Interviewer: The target is an HTH crp-type domain-containing protein from Paracoccaceae: MARTRAAEVDRDGRTEVLLERFAEHYPIYQYAFVEFVVDHLTDLARSFEGDLQKMLLLAVIGQRRLRAIREAGGDPRAVPAERMSVSASRLADVTGIPRESVRRKLARMEERGWIAQAADGGWFILADESGTDTRVRRDLAEVDLRSRRRVARLVADLEALCDRPGG

The starting minibinder has 76 residues: SEELWEEIKAAFEDFDDDFMANLQKYYAAVNAIDASGDDDDEADEKIAAAFDSFLAEVETRAQQLQNEIEEAMRRH

Modelled complex:
């Protein structure tokens, strides 16, 4: 009959331990999270020259690309551009950005070599002959690496709270 | 104490509200710049400046949050 407390602890799991540690060390948790959010947003937005609307538009087009590739079994060479494209009207509807603004920002990203128009007039992320190497990926490679490092550091810092003595 | 935790939670909630208000202000500025009739390079330059202003406000507010939390901890 002496096993009840140990069994309850065994059932709590890692998430519940983390939540208790966040509460016990809330200023540490709060500073790490706020610093992460601010640094991450700043880094991403600077890659779009401070234009978060360009970032949002590219994200919608990128998700369309990833969905189309997944539906085709993971081979981007098997996916025609029209399957990966999003119309300017659809982009305006989804994002709430005015249509004229959408068209201007798409044209600017086309000038960077990031996107192009398909035969149906929709916009897709431009890739090389392999279908896997994109100017977007090359231009964002450094920010992607910094982002992965930032996430890994946040995870490590927050998990360290589980190793601290209680109280 | 429970009183300290409630004060810290309230400070964080106020920070989040202010962050969202600052973001909305930035978004409104971007929409206004795009509607102004400026050429594309001028519009992009003004949008970059609007983001710099947004970032400066967020950084100032984050320092204020830190000060509020430190003050709350001193009182308890």
């Amino acid at each position: 009959m002496a096993r009840t407390r140990a069994a309850e602890v065994d059932r709590d799991g890692r998430t519940e331990v983390l939540l208790e540690r966040f509460a016990e060390h809330y200023p540490i948790y709060q500073y790490a999270f706020v610093e992460f959010v601010v640094d991450h947003l700043t880094d991403l937005a600077r890659s779009f020259e401070g234009d978060l609307q360009k970032m949002l538009l590219l994200a919608v087009i990128g998700q369309r690309r990833l969905r189309a590739i997944r539906e085709a079994g993971g081979d981007p060479r098997a996916v025609p551009a029209e399957r990966m494209s999003v119309s300017a009207s659809r982009l305006a509807d989804v994002t709430g950005i005015p249509r004229e603004s959408v068209r201007r920002k798409l044209a600017r990203m086309e000038e960077r070599g990031w996107i192009a128009q398909a035969a149906d007039g929709g916009w897709f992320i431009l890739a090389d002959e392999s279908g896997t190497d994109t100017r977007v990926r090359r231009d964002l490679a450094e920010v992607d690496l910094r982002s992965r490092r930032r996430v890994a550091r946040l995870v490590a810092d927050l998990e360290a709270l589980c190793d601290r003595p209680g109280g | 104490s429970e009183e300290l935790w409630e004060e810290i939670k309230a400070a964080f909630e106020d920070f989040d509200d202010d962050f969202m208000a600052n973001l909305q202000k930035y978004y409104a500025a971007v929409n206004a710049i795009d509607a102004s009739g400026d050429d594309d390079d001028e519009a992009d330059e003004k949008i970059a400046a609007a983001f710099d202003s947004f970032l400066a406000e967020v950084e100032t507010r984050a320092q204020q949050l830190q000060n509020e939390i430190e003050e709350a901890m001193r009182r308890h």

Where do they meet?

Designer: The binder's two helices cover a largely nonpolar stretch of the target from Y26 to A45, the loop around G50 with neighbouring L52 and Q53, and a basic patch at R104, K105 and R108. Every structure and binding effect here is computed, and nothing is measured. Each mutant is compared with the parent, the best design so far.

Interviewer: Take F12Y. Binder F12 rests against target Q30.

Designer: Predicted affinity is essentially unchanged, so the parent stays. Y12 adds contact with target Y31 and V34 and hydrogen-bonds to the Y31 backbone. Binder I8 and M73 lose their contacts, which may cancel the gain.

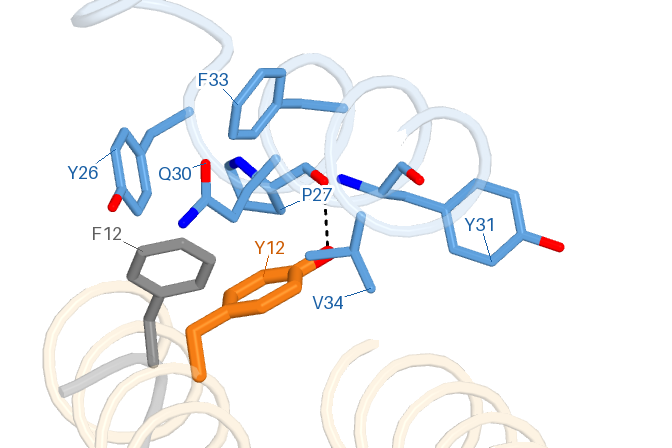
F12Y near target Q30, Y31 and V34, with the old side chain gray, the new one orange and target residues blue. Only one of the repeated predictions is pictured each time, with dashes for its possible hydrogen bonds; some don't hold up in repeat predictions, and the text doesn't count them.

Interviewer: What about F12Y+D16W+E59Y? Neither D16 nor E59 has a steady partner on the target.

Designer: This mutant is expected to enhance affinity and becomes the parent. W16 hydrogen-bonds to target Q30 and covers F33, V34 and V37, Y59 reaches V38, and Y12 lies against Y26, Q30 and V34. Replacing two idle acids with aromatics probably buries more nonpolar surface, though their shares cannot be separated.

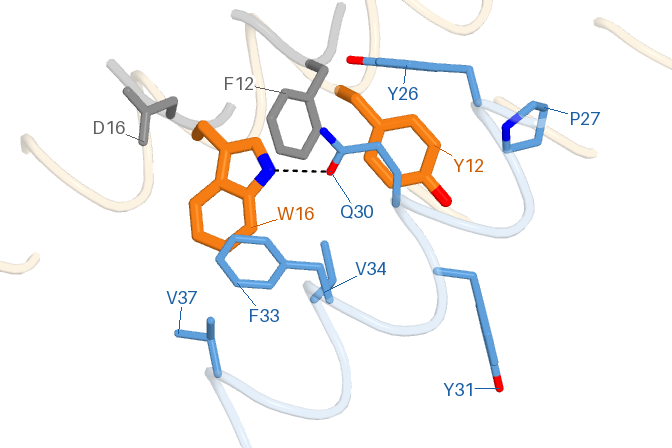
F12Y and D16W beside target Y26, Q30, F33, V34 and V37.

Interviewer: And F15Y+F19A+A48R? F15 touches target V34, F19 touches L41, and A48 grazes E49 and G50.

Designer: Together they are expected to reduce affinity. Y15 keeps V34, but A19 no longer reaches the target and R48 only brushes E49. Losing the ring against L41 is a plausible cause, though it is not isolated.

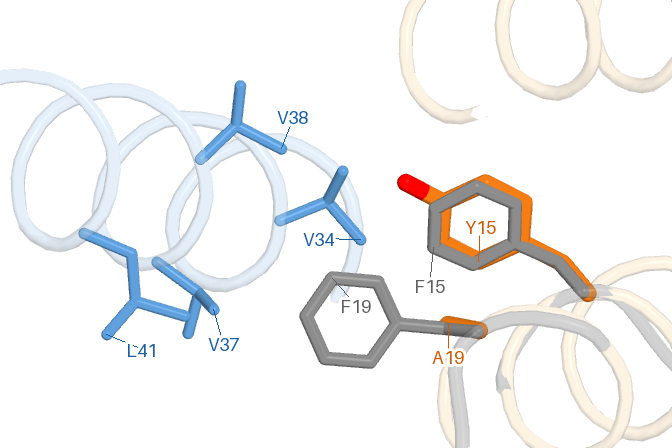
F15Y and F19A with target V34, V37, V38 and L41.

Interviewer: L23K changes a leucine that only skims target L52. Does that matter?

Designer: It does: the substitution is expected to reduce affinity. K23 finds no lasting partner, and binder V30 loses target Q53. The leucine may support the surrounding nonpolar packing in a way a charged residue cannot.

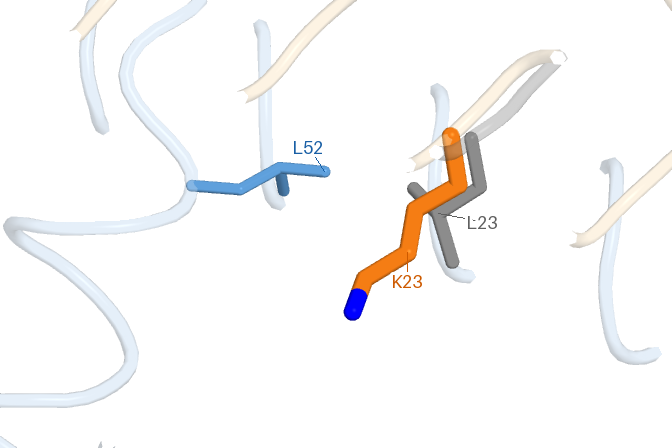
L23K next to target L52.

Interviewer: Consider I8M+W16N+A43W. I8 contacts target P27, W16 spans Q30, F33, V34 and V37, and A43 just reaches R104.

Designer: That combination is expected to reduce affinity sharply. M8 touches target Y26 and P27, and W43 lies on R104, K105 and R108, but N16 holds nothing. Removing the broad ring at 16 is a likely cost, and binder D34 also loses its salt bridge to R104.

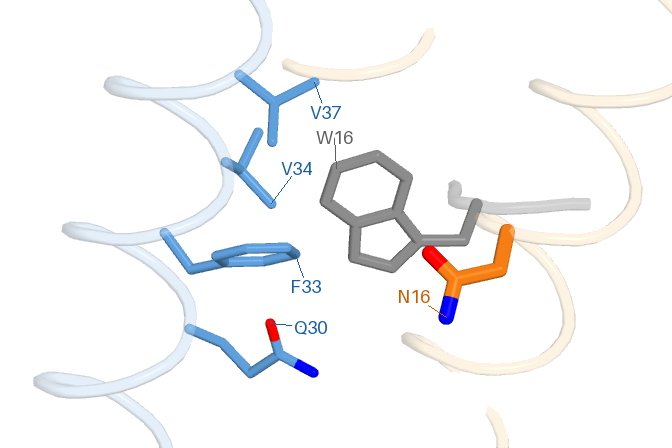
W16N facing target Q30, F33, V34 and V37.

Interviewer: How does D40G+A43L+D44Y fare? D40 forms a salt bridge with target R104, A43 grazes it, and D44 pairs with K54, R104 and R108.

Designer: A large reduction in affinity is expected. G40 loses contact, while L43 and Y44 merely lean on R104 and R108, respectively. Binder D34 and D41 each lose a salt bridge too. Nonpolar contact seems a poor substitute for charge pairing here.

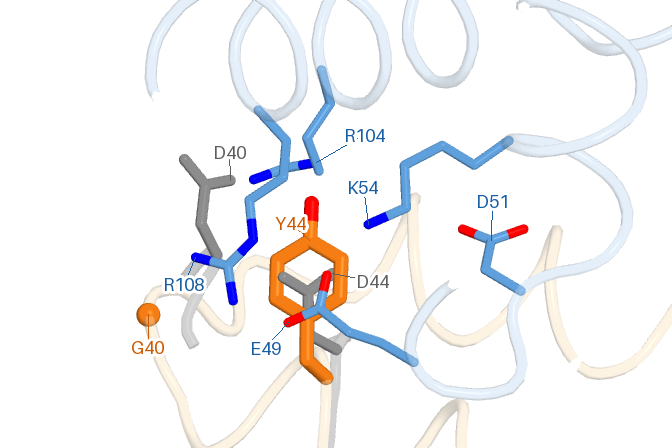
D44Y and D40G near target D51, K54, R104 and R108.

Interviewer: Then A43E alone, at that same light contact with target R104?

Designer: It is expected to reduce affinity, even though E43 forms a salt bridge with R104. Binder D40 stops packing against that arginine, so a larger side chain at 43 may disturb an already well-served site.

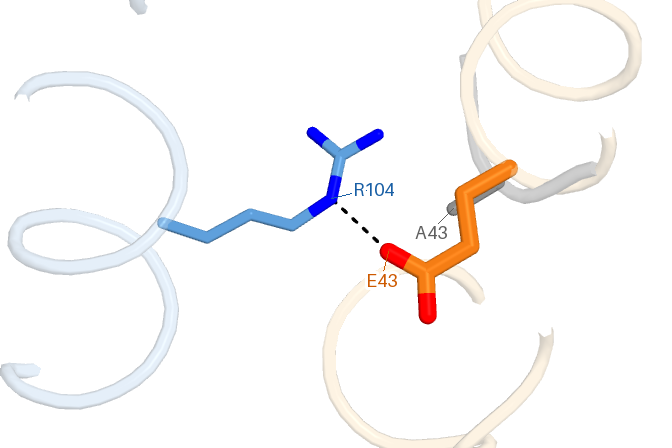
A43E beside target R104.

Interviewer: What happens with Y27W? Y27 sits against target Q53.

Designer: The swap is expected to enhance affinity, and it is carried forward. W27 keeps Q53 and adds L52, L56 and I97. The larger indole ring apparently covers a hydrophobic patch that tyrosine leaves unused.

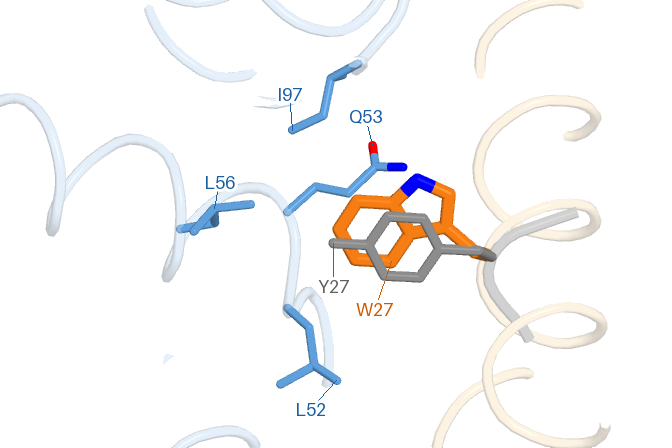
Y27W among target L52, Q53, L56 and I97.

Interviewer: Now I8E+Y26F+I47L. I8 contacts target Y26 and P27, and I47 contacts D51. The binder's own Y26 touches target L52 and hydrogen-bonds to the backbone of G50 and L52.

Designer: This mutant is expected to reduce affinity greatly. Its placement on the target is too uncertain to describe new contacts. A charge at a nonpolar contact and a missing hydroxyl could both contribute, but that is conjecture.

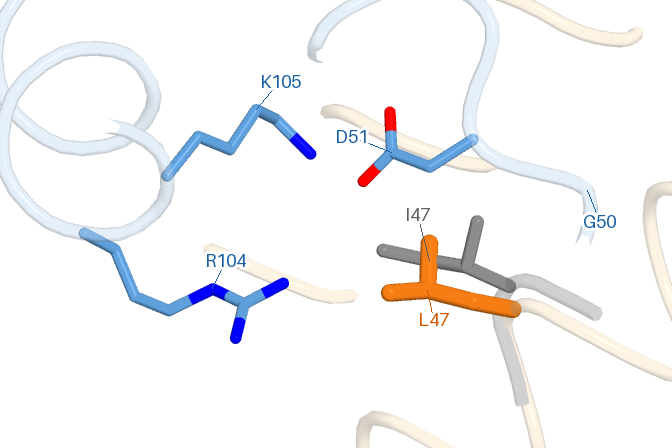
I47L, overlaid on the parent's pose, near target G50, D51, R104 and K105.

Interviewer: And Y12F+F15L+Q66N? Y12 touches target Y26, Q30 and V34, F15 touches V34, and Q66 meets Y31.

Designer: Lower affinity is expected. F12 contacts target Q30 and Y31, L15 hardly reaches V34, and N66 loses its partner. Binder W16 also gives up V34 and its hydrogen bond to Q30. These residues probably work as a cluster around V34, so none takes the blame alone.

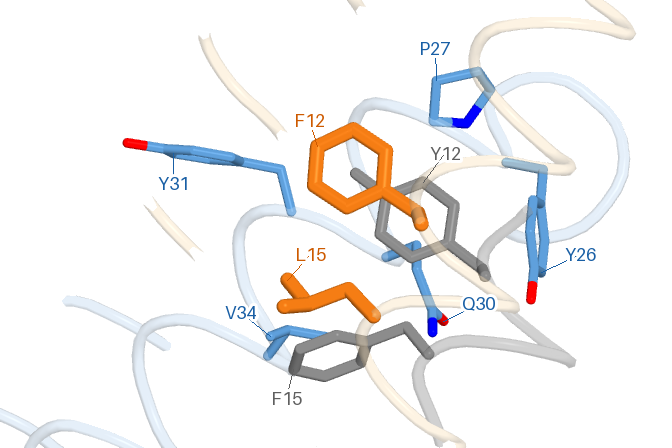
Y12F and F15L with target Y26, Q30, Y31 and V34.

Interviewer: Take I47V+F51Y. I47 rests on target D51, and F51 on A45, G50 and L52.

Designer: Affinity is expected to stay about level, and the parent is retained. Both residues keep their partners, and Y51 adds a hydrogen bond to the target's L41 backbone. That bond may only repay the cost of burying a hydroxyl, or offset the smaller valine.

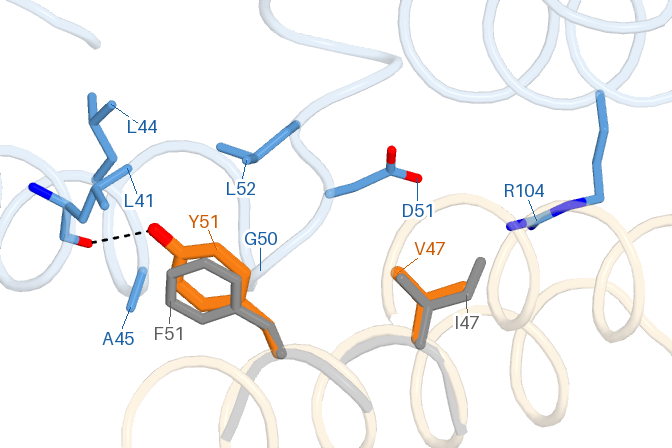
F51Y and I47V near target L41, A45, G50, D51 and L52.

Interviewer: What of I47N, at the same contact with target D51?

Designer: Asparagine is expected to reduce affinity. It makes only glancing contact with target G50, D51 and K105. Since valine keeps the packing, a branched nonpolar side chain seems to suit this position.

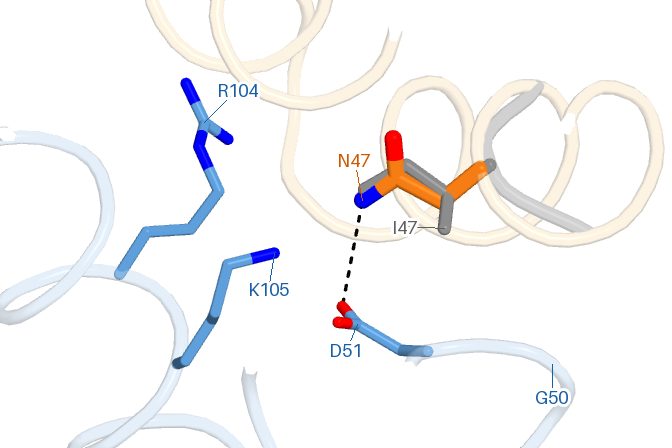
I47N beside target G50, D51 and K105.

Interviewer: And Y26F by itself? That is the binder tyrosine bonded to the target's G50 and L52 backbone.

Designer: Here the prediction is reduced affinity. F26 still touches L52, but both hydrogen bonds disappear. The hydroxyl is the only difference, so it likely anchors the ring to this turn in the target.

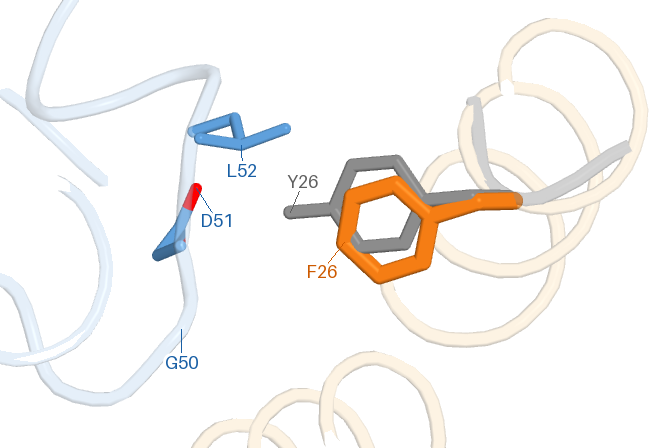
Y26F with target G50, D51 and L52.

Interviewer: How about L23N+V30E? L23 skims target L52, and V30 lies against Q53.

Designer: The pair is expected to reduce affinity substantially. N23 loses contact. E30 hydrogen-bonds to the target's L52 and Q53 backbone and pairs with K105, but sits close to acidic D51. Repulsion and the cost of burying a charge may outweigh those bonds, and losing L23 could hurt as it does with lysine.

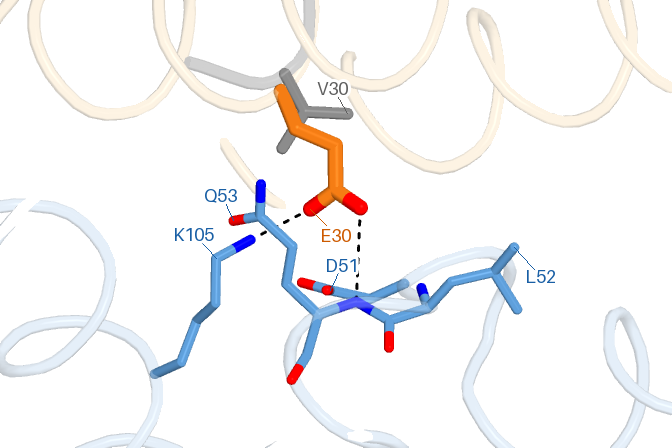
V30E near target D51, L52, Q53 and K105.

Interviewer: And A62R+Q66Y? A62 has no regular target contact, and Q66 touches target Y31.

Designer: These are expected to enhance affinity, giving a new parent. R62 lies across target V34 and V38 and forms a salt bridge with E35. Y66 touches Y31 and hydrogen-bonds to E35. Both plausibly suit a nonpolar surface with an acidic edge, though neither appears alone.

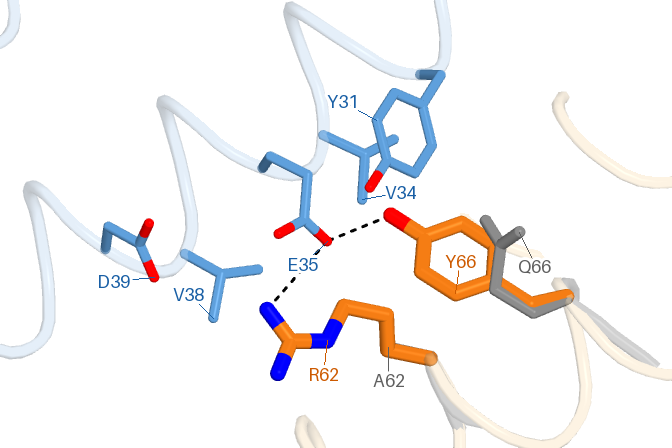
Q66Y and A62R against target Y31, V34, E35 and V38.

Interviewer: Which design comes out best overall?

Designer: The one carrying F12Y+D16W+Y27W+E59Y+A62R+Q66Y. It has a confidently modelled interface and is expected to enhance affinity greatly over the start: SEELWEEIKAAYEDFWDDFMANLQKYWAAVNAIDASGDDDDEADEKIAAAFDSFLAEVYTRRQQLYNEIEEAMRRH

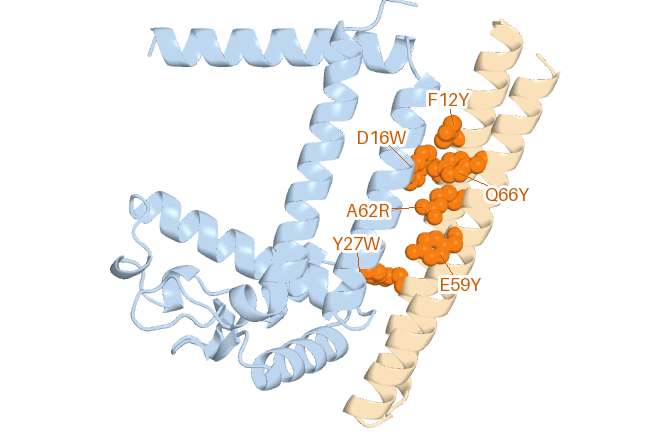
The final complex, with the target pale blue, the binder pale orange and side chains that differ from the start as orange spheres.

Interviewer: So what does this target want from a binder?

Designer: The predictions favor broad coverage of the target helix from Q30 to L41, with aromatics at binder positions 12, 15, 16, 19 and 59, and arginine at 62 and tyrosine at 66 reaching target E35. Much of that evidence comes from combined substitutions. Single substitutions favor tryptophan at 27, against target L52, L56 and I97, and tyrosine at 26, bonded to the target backbone.

They also favor keeping acids at binder 34, 40, 41 and 44 opposite the basic patch, alanine at 43, and nonpolar residues at 23, 30 and 47. They argue against shrinking the aromatics, stripping those acids or putting polar residues in the nonpolar positions. An extra hydrogen bond or salt bridge does not by itself promise higher predicted affinity.